# Notebook: a minibinder against a YbaK-type domain from Nanoarchaeota

The target was a YbaK/aminoacyl-tRNA synthetase-associated domain-containing protein from Nanoarchaeota; the sequence used may be a single domain of it. The binder was a 65-residue minibinder.

Target sequence: MFLSKNKDTLEDYLKRNNIPHEFILYDDVSTSEKASEIAPKEKIGKTIVFLNEKGEPIIILLRAIYRVNQKKLAKLLGFRDLRLAQPEEVKKFTGYEVGGVSPFDINHIIYIDKDLINEDDVYVGGGDKNHLLKVKMEDIVKNNKIIVIDVPKKSEVP

Starting binder sequence: MKKSLAVVINDSMNALTDIQDALAEYVEENKDDGSYKEDVKETRKLWHEIDKIDEKLFKELQKRL

The predicted pose of the binder on its target:
């Protein structure tokens, strides 16, 4: 039986680890556009769960405005393939439901895009579909095993 | 395991990325050769049409991440 994670368990985690934070409630978190009314669009980070060909979770944190180039990401990391995790796999590997995945309390390596690492404050998943979590980027780094990479992004028009 | 709509959309976007990458490669190889000027122009146009669809899929995907 996996421990379910949500806004309340995330809040308990943050308090236990003395991590300054602010939860931001909103009615609809279905798009980055709605979230940008509450937080600057460029400071919103998405935690995305992929699986490699061995079924291992590959967890990526990058700005929500960016589109990952999965083929190039697989190549960069030395994997033959990456696929987006199914909702039940997200729950299995992170404990969170889709729409609420936070980089905290995951107990896996988090690959963080180099473009995001330099932000002071970031807005990430808050444990459920109705919350964002405002937190220092340095606290994400301090409280996780992380690897900084240059996440391949969709090409611009040549 | 039955694929969620998020996975179907994500896989579809990956396929569109492959198409756009091939078109972008053609543009990069030929953009400085005047004898290919019109083909380069048409290729950029096709890239942009696919990009409009990709953007719609991305917005839908973000609701499900």
């Amino acid at each position: 039986m996996f421990l379910s994670k949500n806004k309340d368990t995330l809040e308990d985690y943050l308090k236990r680890n003395n991590i300054p934070h602010e939860f931001i409630l909103y009615d609809d978190v279905s798009t980055s556009e709605k979230a940008s009314e509450i937080a600057p669009k460029e400071k919103i980070g998405k935690t995305i769960v992929f699986l490699n060909e061995k079924g291992e979770p590959i967890i990526i944190l990058l700005r929500a405005i960016y589109r990952v180039n999965q083929k190039k990401l697989a190549k960069l990391l030395g994997f033959r393939d990456l696929r987006l995790a199914q909702p039940e796999e997200v729950k299995k590997f992170t404990g969170y439901e889709v729409g609420g995945v936070s980089p905290f309390d995951i107990n896996h390596i988090i690959y963080i895009d180099k473009d995001l690492i330099n932000e002071d404050d970031v807005y990430v998943g808050g444990g459920d579909k109705n919350h964002l979590l405002k937190v220092k980027m340095e606290d994400i780094v301090k409280n996780n095993k992380i690897i900084v990479i240059d996440v391949p992004k969709k090409s611009e028009v040549p | 395991m039955k694929k969620s709509l998020a996975v179907v959309i994500n896989d579809s976007m990956n396929a569109l990325t492959d198409i756009q990458d091939a078109l972008a490669e053609y543009v990069e190889e030929n953009k400085d050769d005047g004898s290919y000027k019109e083909d380069v122009k048409e290729t950029r146009k096709l890239w942009h049409e696919i990009d409009k669809i990709d953007e719609k899929l991305f917005k839908e995907l973000q609701k499900r991440l």

The target's site joined several kinds of surface. Ile48, Ile65 and Leu84 offered greasy side chains, Gln70 and Gln86 polar ones, and Arg67, Lys71 and Lys154 positive charge. Near the chain's end, Glu156, Val157 and Pro158 added a mixed acidic and nonpolar stretch. All structures and binding effects described here were computed from models, and none has been tested at the bench.

## 1. N10V, D18T, R64E

This variant changed Asn10 and Asp18 on the binder's first helix and Arg64 near the end of its second. The modelled interface deteriorated, so the starting design remained the working design. Asn10 had hydrogen-bonded to the target's Gln70 and packed against Leu84; Val10 packed on Gln86 instead. Asp18 and Arg64 had made only marginal contacts, with Lys71 and Val98, and their replacements made none. The whole pose also shifted. Valine's inability to hydrogen-bond to Gln70 probably contributed.

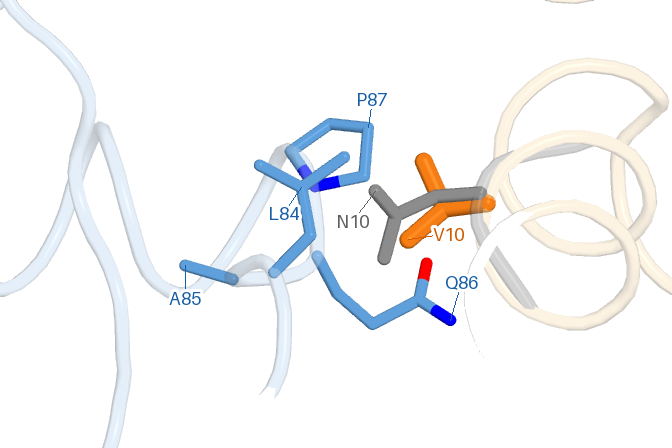
N10V in close-up, with the old side chain gray, the new one orange and target residues Leu84, Ala85, Gln86 and Pro87 blue; the old binder is laid onto the new pose. The close-ups each come from a single predicted structure, whose polar contacts are dashed; the text goes by what most predictions agree on, which may be fewer bonds.

## 2. V27R, L61M, R64F

Here the changes fell at Val27, late in helix 1, and at Leu61 and Arg64 in helix 2. Predicted affinity decreased, and the variant was set aside. Arg27 kept Val27's packing on the target's Pro158 and added a side-chain hydrogen bond to that residue's backbone. Met61 and Phe64 touched the target only lightly, as their predecessors had. Elsewhere, binder Lys59 lost its salt bridge with target Glu33, a lost charge pairing that may have outweighed the gain.

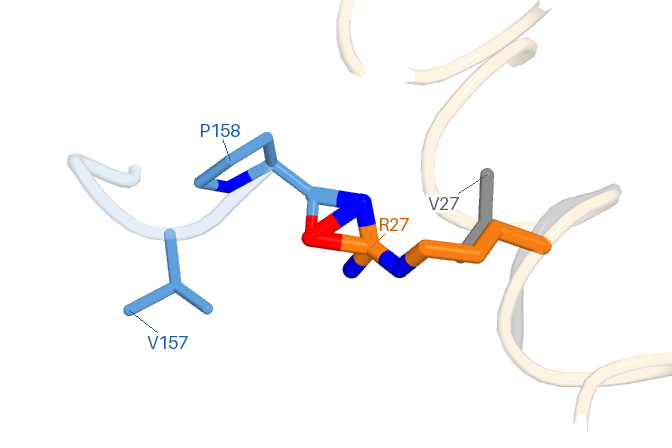
Close-up of V27R beside target residues Val157 and Pro158.

## 3. A22V, K31M, R64Y

This variant altered Ala22 in helix 1, Lys31 in the loop between helices, and Arg64 in helix 2. The modelled interface improved by a wide margin, and all three changes were carried forward. Val22, like Ala22, had no steady target contact. Met31 packed on the target's Pro158, where Lys31 had touched nothing, and Tyr64 brushed Val98 and Gly99. Binder Val27 and Arg44 also came to pack on Val157. Nonpolar Met31 suits a proline surface, which may explain part of the gain, but the three changes were never separated.

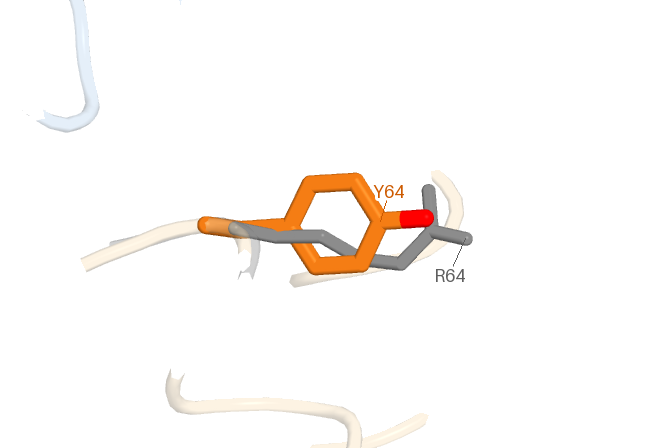
Close-up of R64Y, with no target residue near enough to be drawn.

## 4. K2Y, V7F

The changes were at Lys2, in the binder's leading loop, and Val7, at the start of helix 1. Predicted affinity decreased, leaving the working design as it was. Lys2 had used its backbone to hydrogen-bond to the target's Gln86; Tyr2 only grazed that residue. Val7 had packed on Leu84 and Gln86, whereas Phe7 packed on Arg83 and Gln86. Phenylalanine's greater bulk was possibly a poor match beside Leu84.

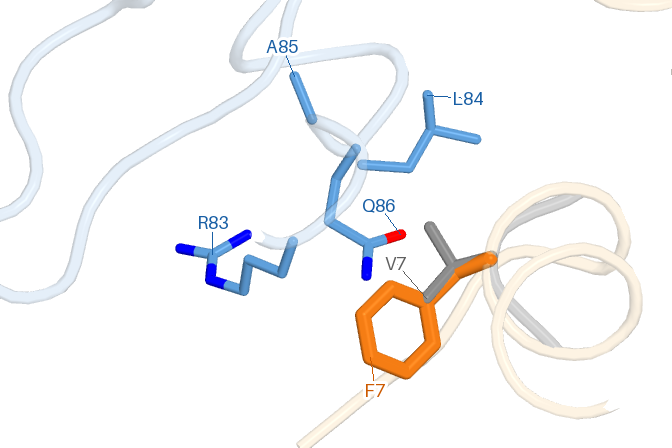
Close-up of V7F with target residues Arg83, Leu84, Ala85 and Gln86.

## 5. K3L, Q20A, E55Q

This variant replaced Lys3 in the leading loop, Gln20 in helix 1 and Glu55 in helix 2. The modelled interface deteriorated, and none of the changes was kept. Leu3 skimmed the target's Gln86 much as Lys3 had. Gln20 had hydrogen-bonded to Lys154, but Ala20 reached nothing, and Gln55 lost a slight contact with Arg67. The likeliest cost was polar: alanine has no side-chain group to hydrogen-bond to Lys154.

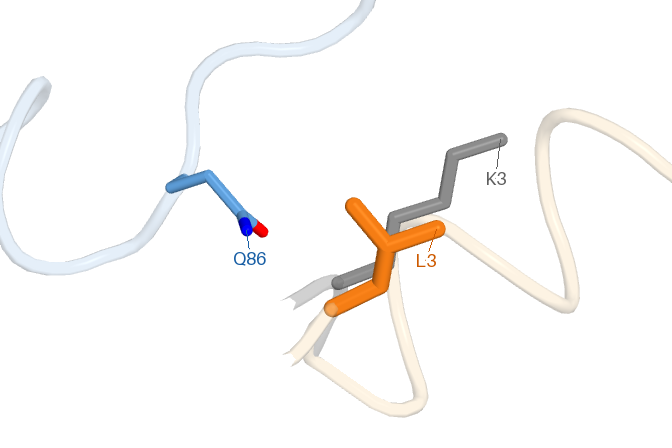
Close-up of K3L with target residue Gln86.

## 6. E55D, L61T, Q62R

All three changes lay along helix 2. Predicted affinity decreased, and the working design stood. Glu55 had lightly touched the target's Arg67, Leu61 had lightly touched Leu84, and Gln62 had hydrogen-bonded to Ser32; Asp55, Thr61 and Arg62 held no steady contact. Binder Leu65, nearby, also lost its packing on Ile48. Aspartate keeps the negative charge but is shorter, which may be why it missed Arg67.

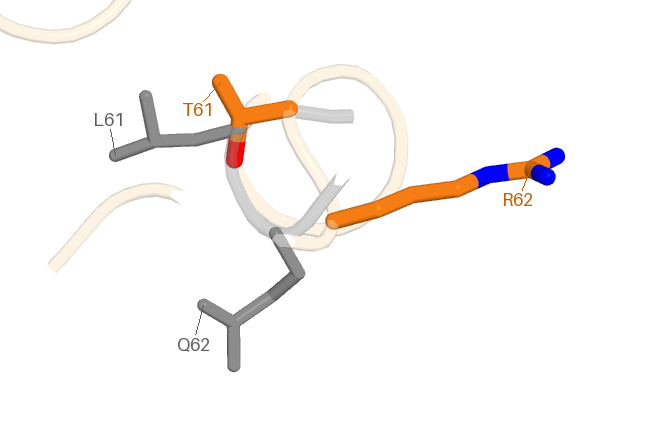
Close-up of Q62R and L61T, the old binder laid onto the new pose, with no target residue near enough to be drawn.

## 7. W47M, H48S

The two changes were neighbours in helix 2, facing the target's tail. The modelled interface deteriorated, and both were dropped. Trp47 had packed on Glu156 and Val157; Met47 kept only Val157. His48 had hydrogen-bonded to Glu156, while Ser48 merely touched Val157. Both new side chains are smaller, and they probably covered the tail less well.

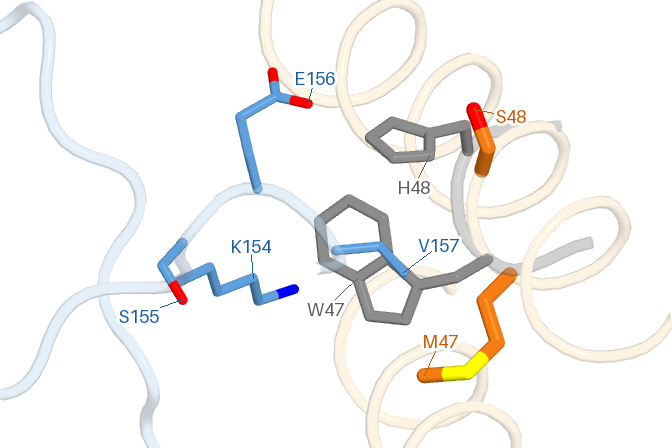
Close-up of W47M and H48S with target residues Lys154, Ser155, Glu156 and Val157.

## 8. R44E, E55Q

This variant changed Arg44 and Glu55, both in helix 2. Predicted affinity decreased, and the working design was retained. Arg44 had packed on the target's Val157 and hydrogen-bonded through its side chain to the backbone of Pro158; Glu44 scarcely met Pro158. Gln55, by contrast, packed on Arg67. Glutamate is shorter than arginine and opposite in charge, so the lost tail contacts are a reasonable suspect.

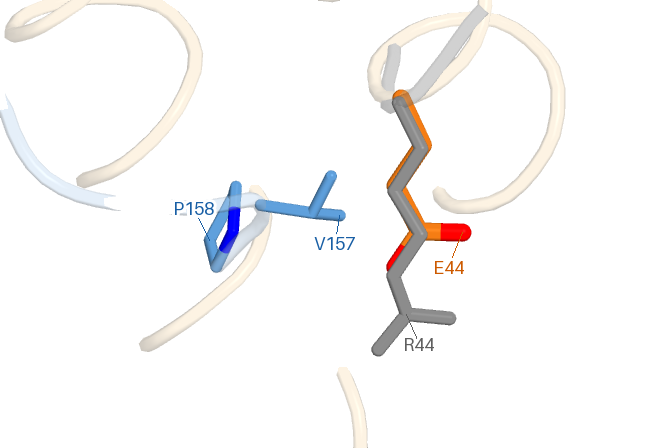
Close-up of R44E with target residues Val157 and Pro158.

## 9. K2A, V7A, H48A

Three positions became alanine: Lys2 in the leading loop, Val7 in helix 1 and His48 in helix 2. The modelled interface deteriorated sharply, and the variant was rejected. Ala2 lost the backbone hydrogen bond to the target's Gln86, Ala7 gave up packing on Leu84, and Ala48 no longer reached Glu156. Alanine's small side chain probably left both ends of the site thinly covered, though the three losses cannot be ranked.

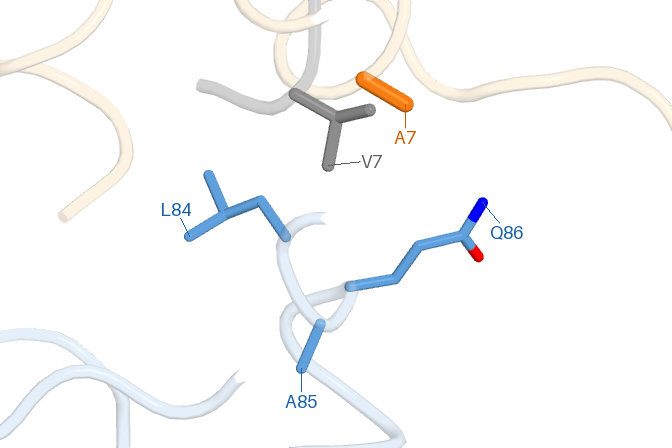
Close-up of V7A with target residues Leu84, Ala85 and Gln86.

## 10. D54H, L65N

The changes were at Asp54 in helix 2 and Leu65, the binder's last residue. Predicted affinity decreased sharply, and neither was adopted. Asp54 had formed salt bridges with the target's Arg67 and Lys154; His54 only packed on Lys154. Leu65 had packed on Ile48 and Leu84, but Asn65 held no steady contact, and the pose moved. Losing a negative charge beside two positive ones, and a greasy side chain beside two others, plausibly did the damage together.

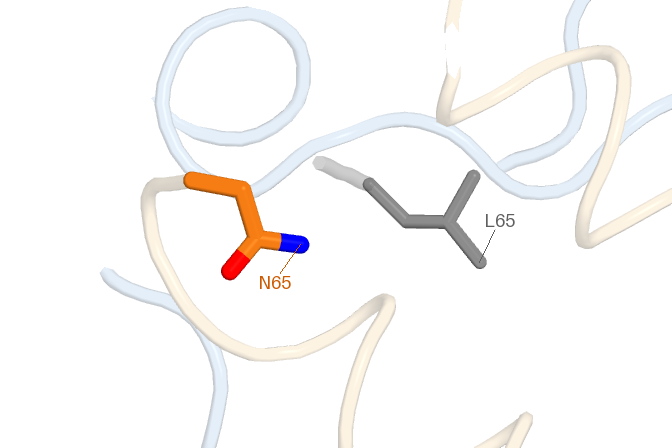
Close-up of L65N, the old binder laid onto the new pose, with no target residue near enough to be drawn.

## 11. N10L, Q62L

This variant put leucine at Asn10 in helix 1 and at Gln62 in helix 2. The modelled interface deteriorated greatly, so the working design was unchanged. Leu10 kept the packing on the target's Leu84 but lost the hydrogen bond to Gln70. Leu62 lost the hydrogen bond to Ser32 and made only faint contact with Lys46 and Ala64. Leucine cannot replace either polar interaction, a likely reason for the drop.

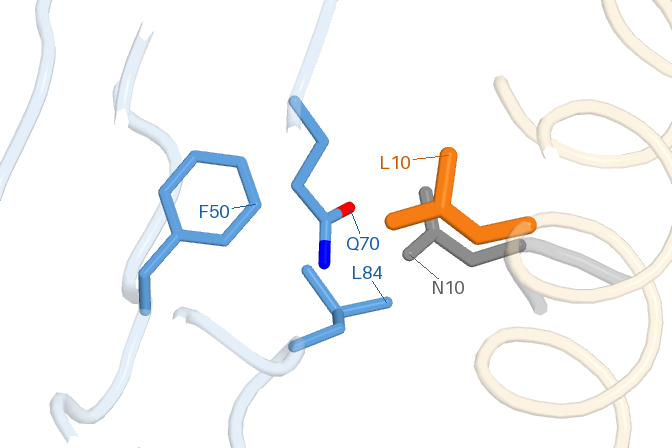
Close-up of N10L with target residues Phe50, Gln70 and Leu84.

## 12. D51I, L65Y

Asp51 in helix 2 and the terminal Leu65 were changed together. Predicted affinity decreased by a wide margin, and the changes were discarded. Asp51 had made salt bridges with the target's Arg67 and Lys154, and Leu65 had packed on Ile48 and Leu84. The model could not settle on a trustworthy arrangement for the variant, so its new contacts cannot be read. Isoleucine carries no charge to pair with Arg67 or Lys154, which may have mattered.

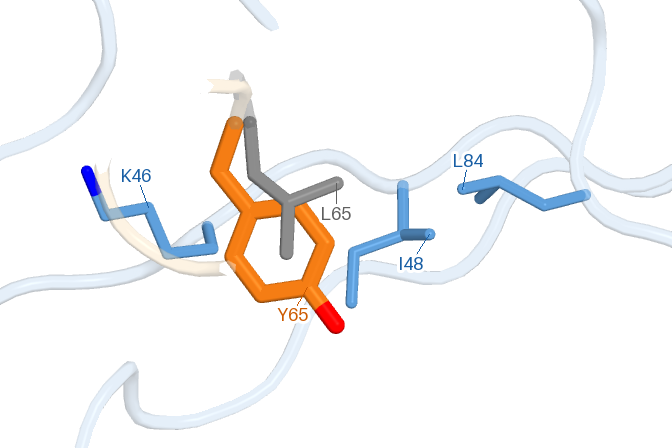
Close-up of L65Y with target residues Lys46, Ile48 and Leu84.

## 13. Q20K, E55Q, K59Y

The changes were at Gln20 in helix 1 and at Glu55 and Lys59 in helix 2. The modelled interface deteriorated, and the working design was kept. Lys20 lost the hydrogen bond to the target's Lys154 and sat near Arg67, a like charge. Gln55 still touched Arg67 lightly. Tyr59 exchanged a salt bridge with Glu33 for a hydrogen bond and packing. Repulsion around position 20 is a plausible contributor.

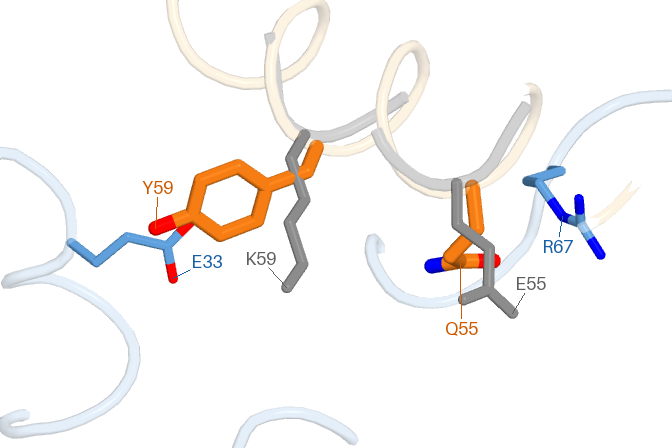
Close-up of K59Y and E55Q with target residues Glu33 and Arg67.

## 14. K2D, K59Q

This variant changed Lys2 in the leading loop and Lys59 in helix 2. Predicted affinity decreased markedly, and the changes went no further. Asp2 lost the backbone hydrogen bond to the target's Gln86, and Gln59 made only slight contact with Glu33 in place of a salt bridge. Both changes removed positive charge from a binder facing acidic Glu33 and Glu88, a probable handicap.

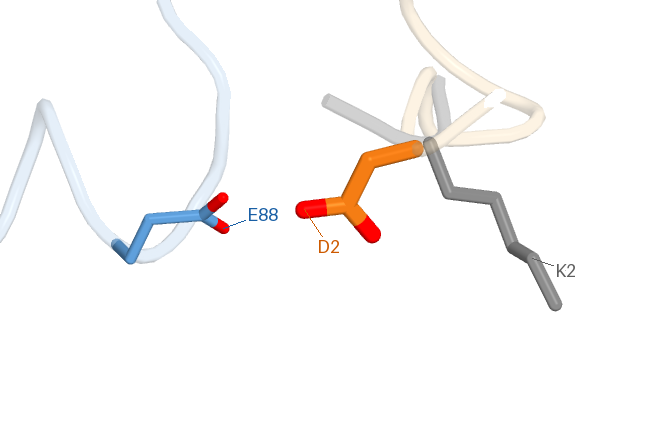
Close-up of K2D with target residue Glu88.

## 15. K2P, L61V

Lys2 in the leading loop and Leu61 in helix 2 were changed. The modelled interface deteriorated, and the working design held. Pro2 preserved the backbone hydrogen bond to the target's Gln86, so that bond alone did not secure a good result. Val61 lost a light touch on Leu84, and Leu65 stopped packing on Ile48. Reduced nonpolar contact may be the reason.

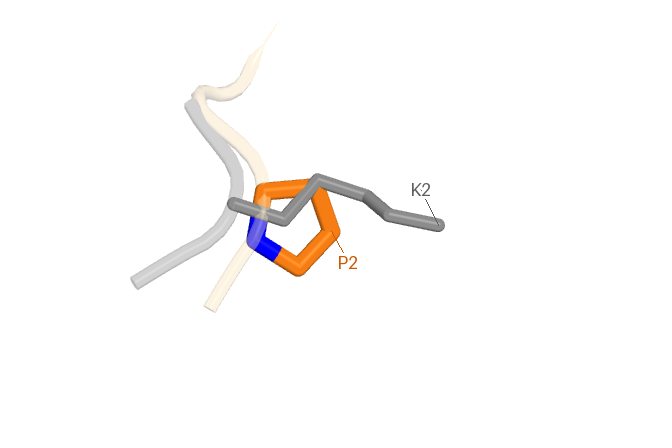
Close-up of K2P, with no target residue near enough to be drawn.

## 16. M1S, L5K

The changes were at Met1, the binder's first residue, and Leu5, at the start of helix 1. The modelled interface improved, and both became part of the working design. Met1 had packed on the target's Gln86, Glu88 and Glu89, whereas Ser1 touched nothing steadily; neither Leu5 nor Lys5 made a steady contact. Leu65 even lost its backbone hydrogen bond with Gly99. The contacts do not explain this gain.

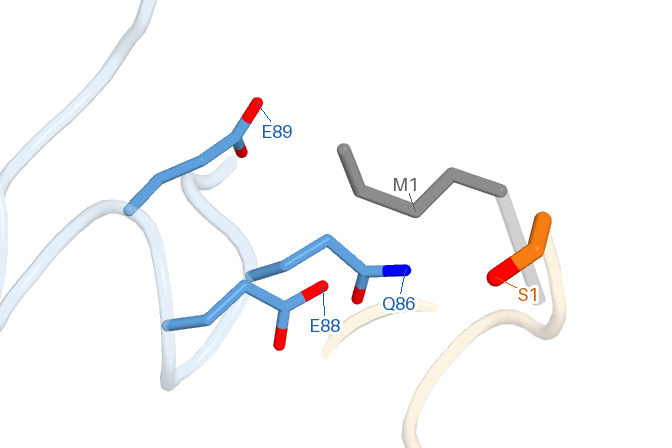
Close-up of M1S with target residues Gln86, Glu88 and Glu89.

## The best design and what the target favors

The best design overall was this working design, carrying A22V, K31M, R64Y, M1S and L5K. Its predicted affinity was far above the starting design's.

Final binder sequence: SKKSKAVVINDSMNALTDIQDVLAEYVEENMDDGSYKEDVKETRKLWHEIDKIDEKLFKELQKYL

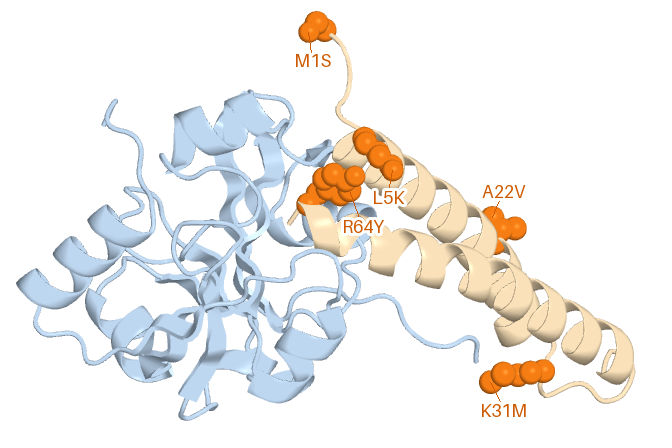
The whole final complex, with the target pale blue, the binder pale orange and the side chains that differ from the start as orange spheres.

The predictions favored negative charge facing the target's Arg67 and Lys154. Asp51 and Asp54 supplied it, and replacing either accompanied a large loss, though Leu65 changed each time. Glu55 is a weaker case: aspartate and glutamine both fared worse there, always in company. Gln20 suited Lys154 better than alanine or lysine did.

Polar side chains were favored at Asn10, facing Gln70, and at Gln62; leucine at both was costly. Nonpolar Leu65 fitted Ile48 and Leu84, where neither asparagine nor tyrosine succeeded. At position 7, valine outperformed both larger phenylalanine and smaller alanine, again amid other changes.

Toward the target's tail, the predictions favored Met31 and Val27 near Pro158, with Arg44, Trp47 and His48 covering Glu156 to Pro158. Lys2 was best left alone, as was Lys59, despite uncertainty over how much each contributes. Above all, the modelling advises against removing acids near Arg67 and Lys154, putting greasy side chains where polar partners wait, or trimming the side chains that cover the tail.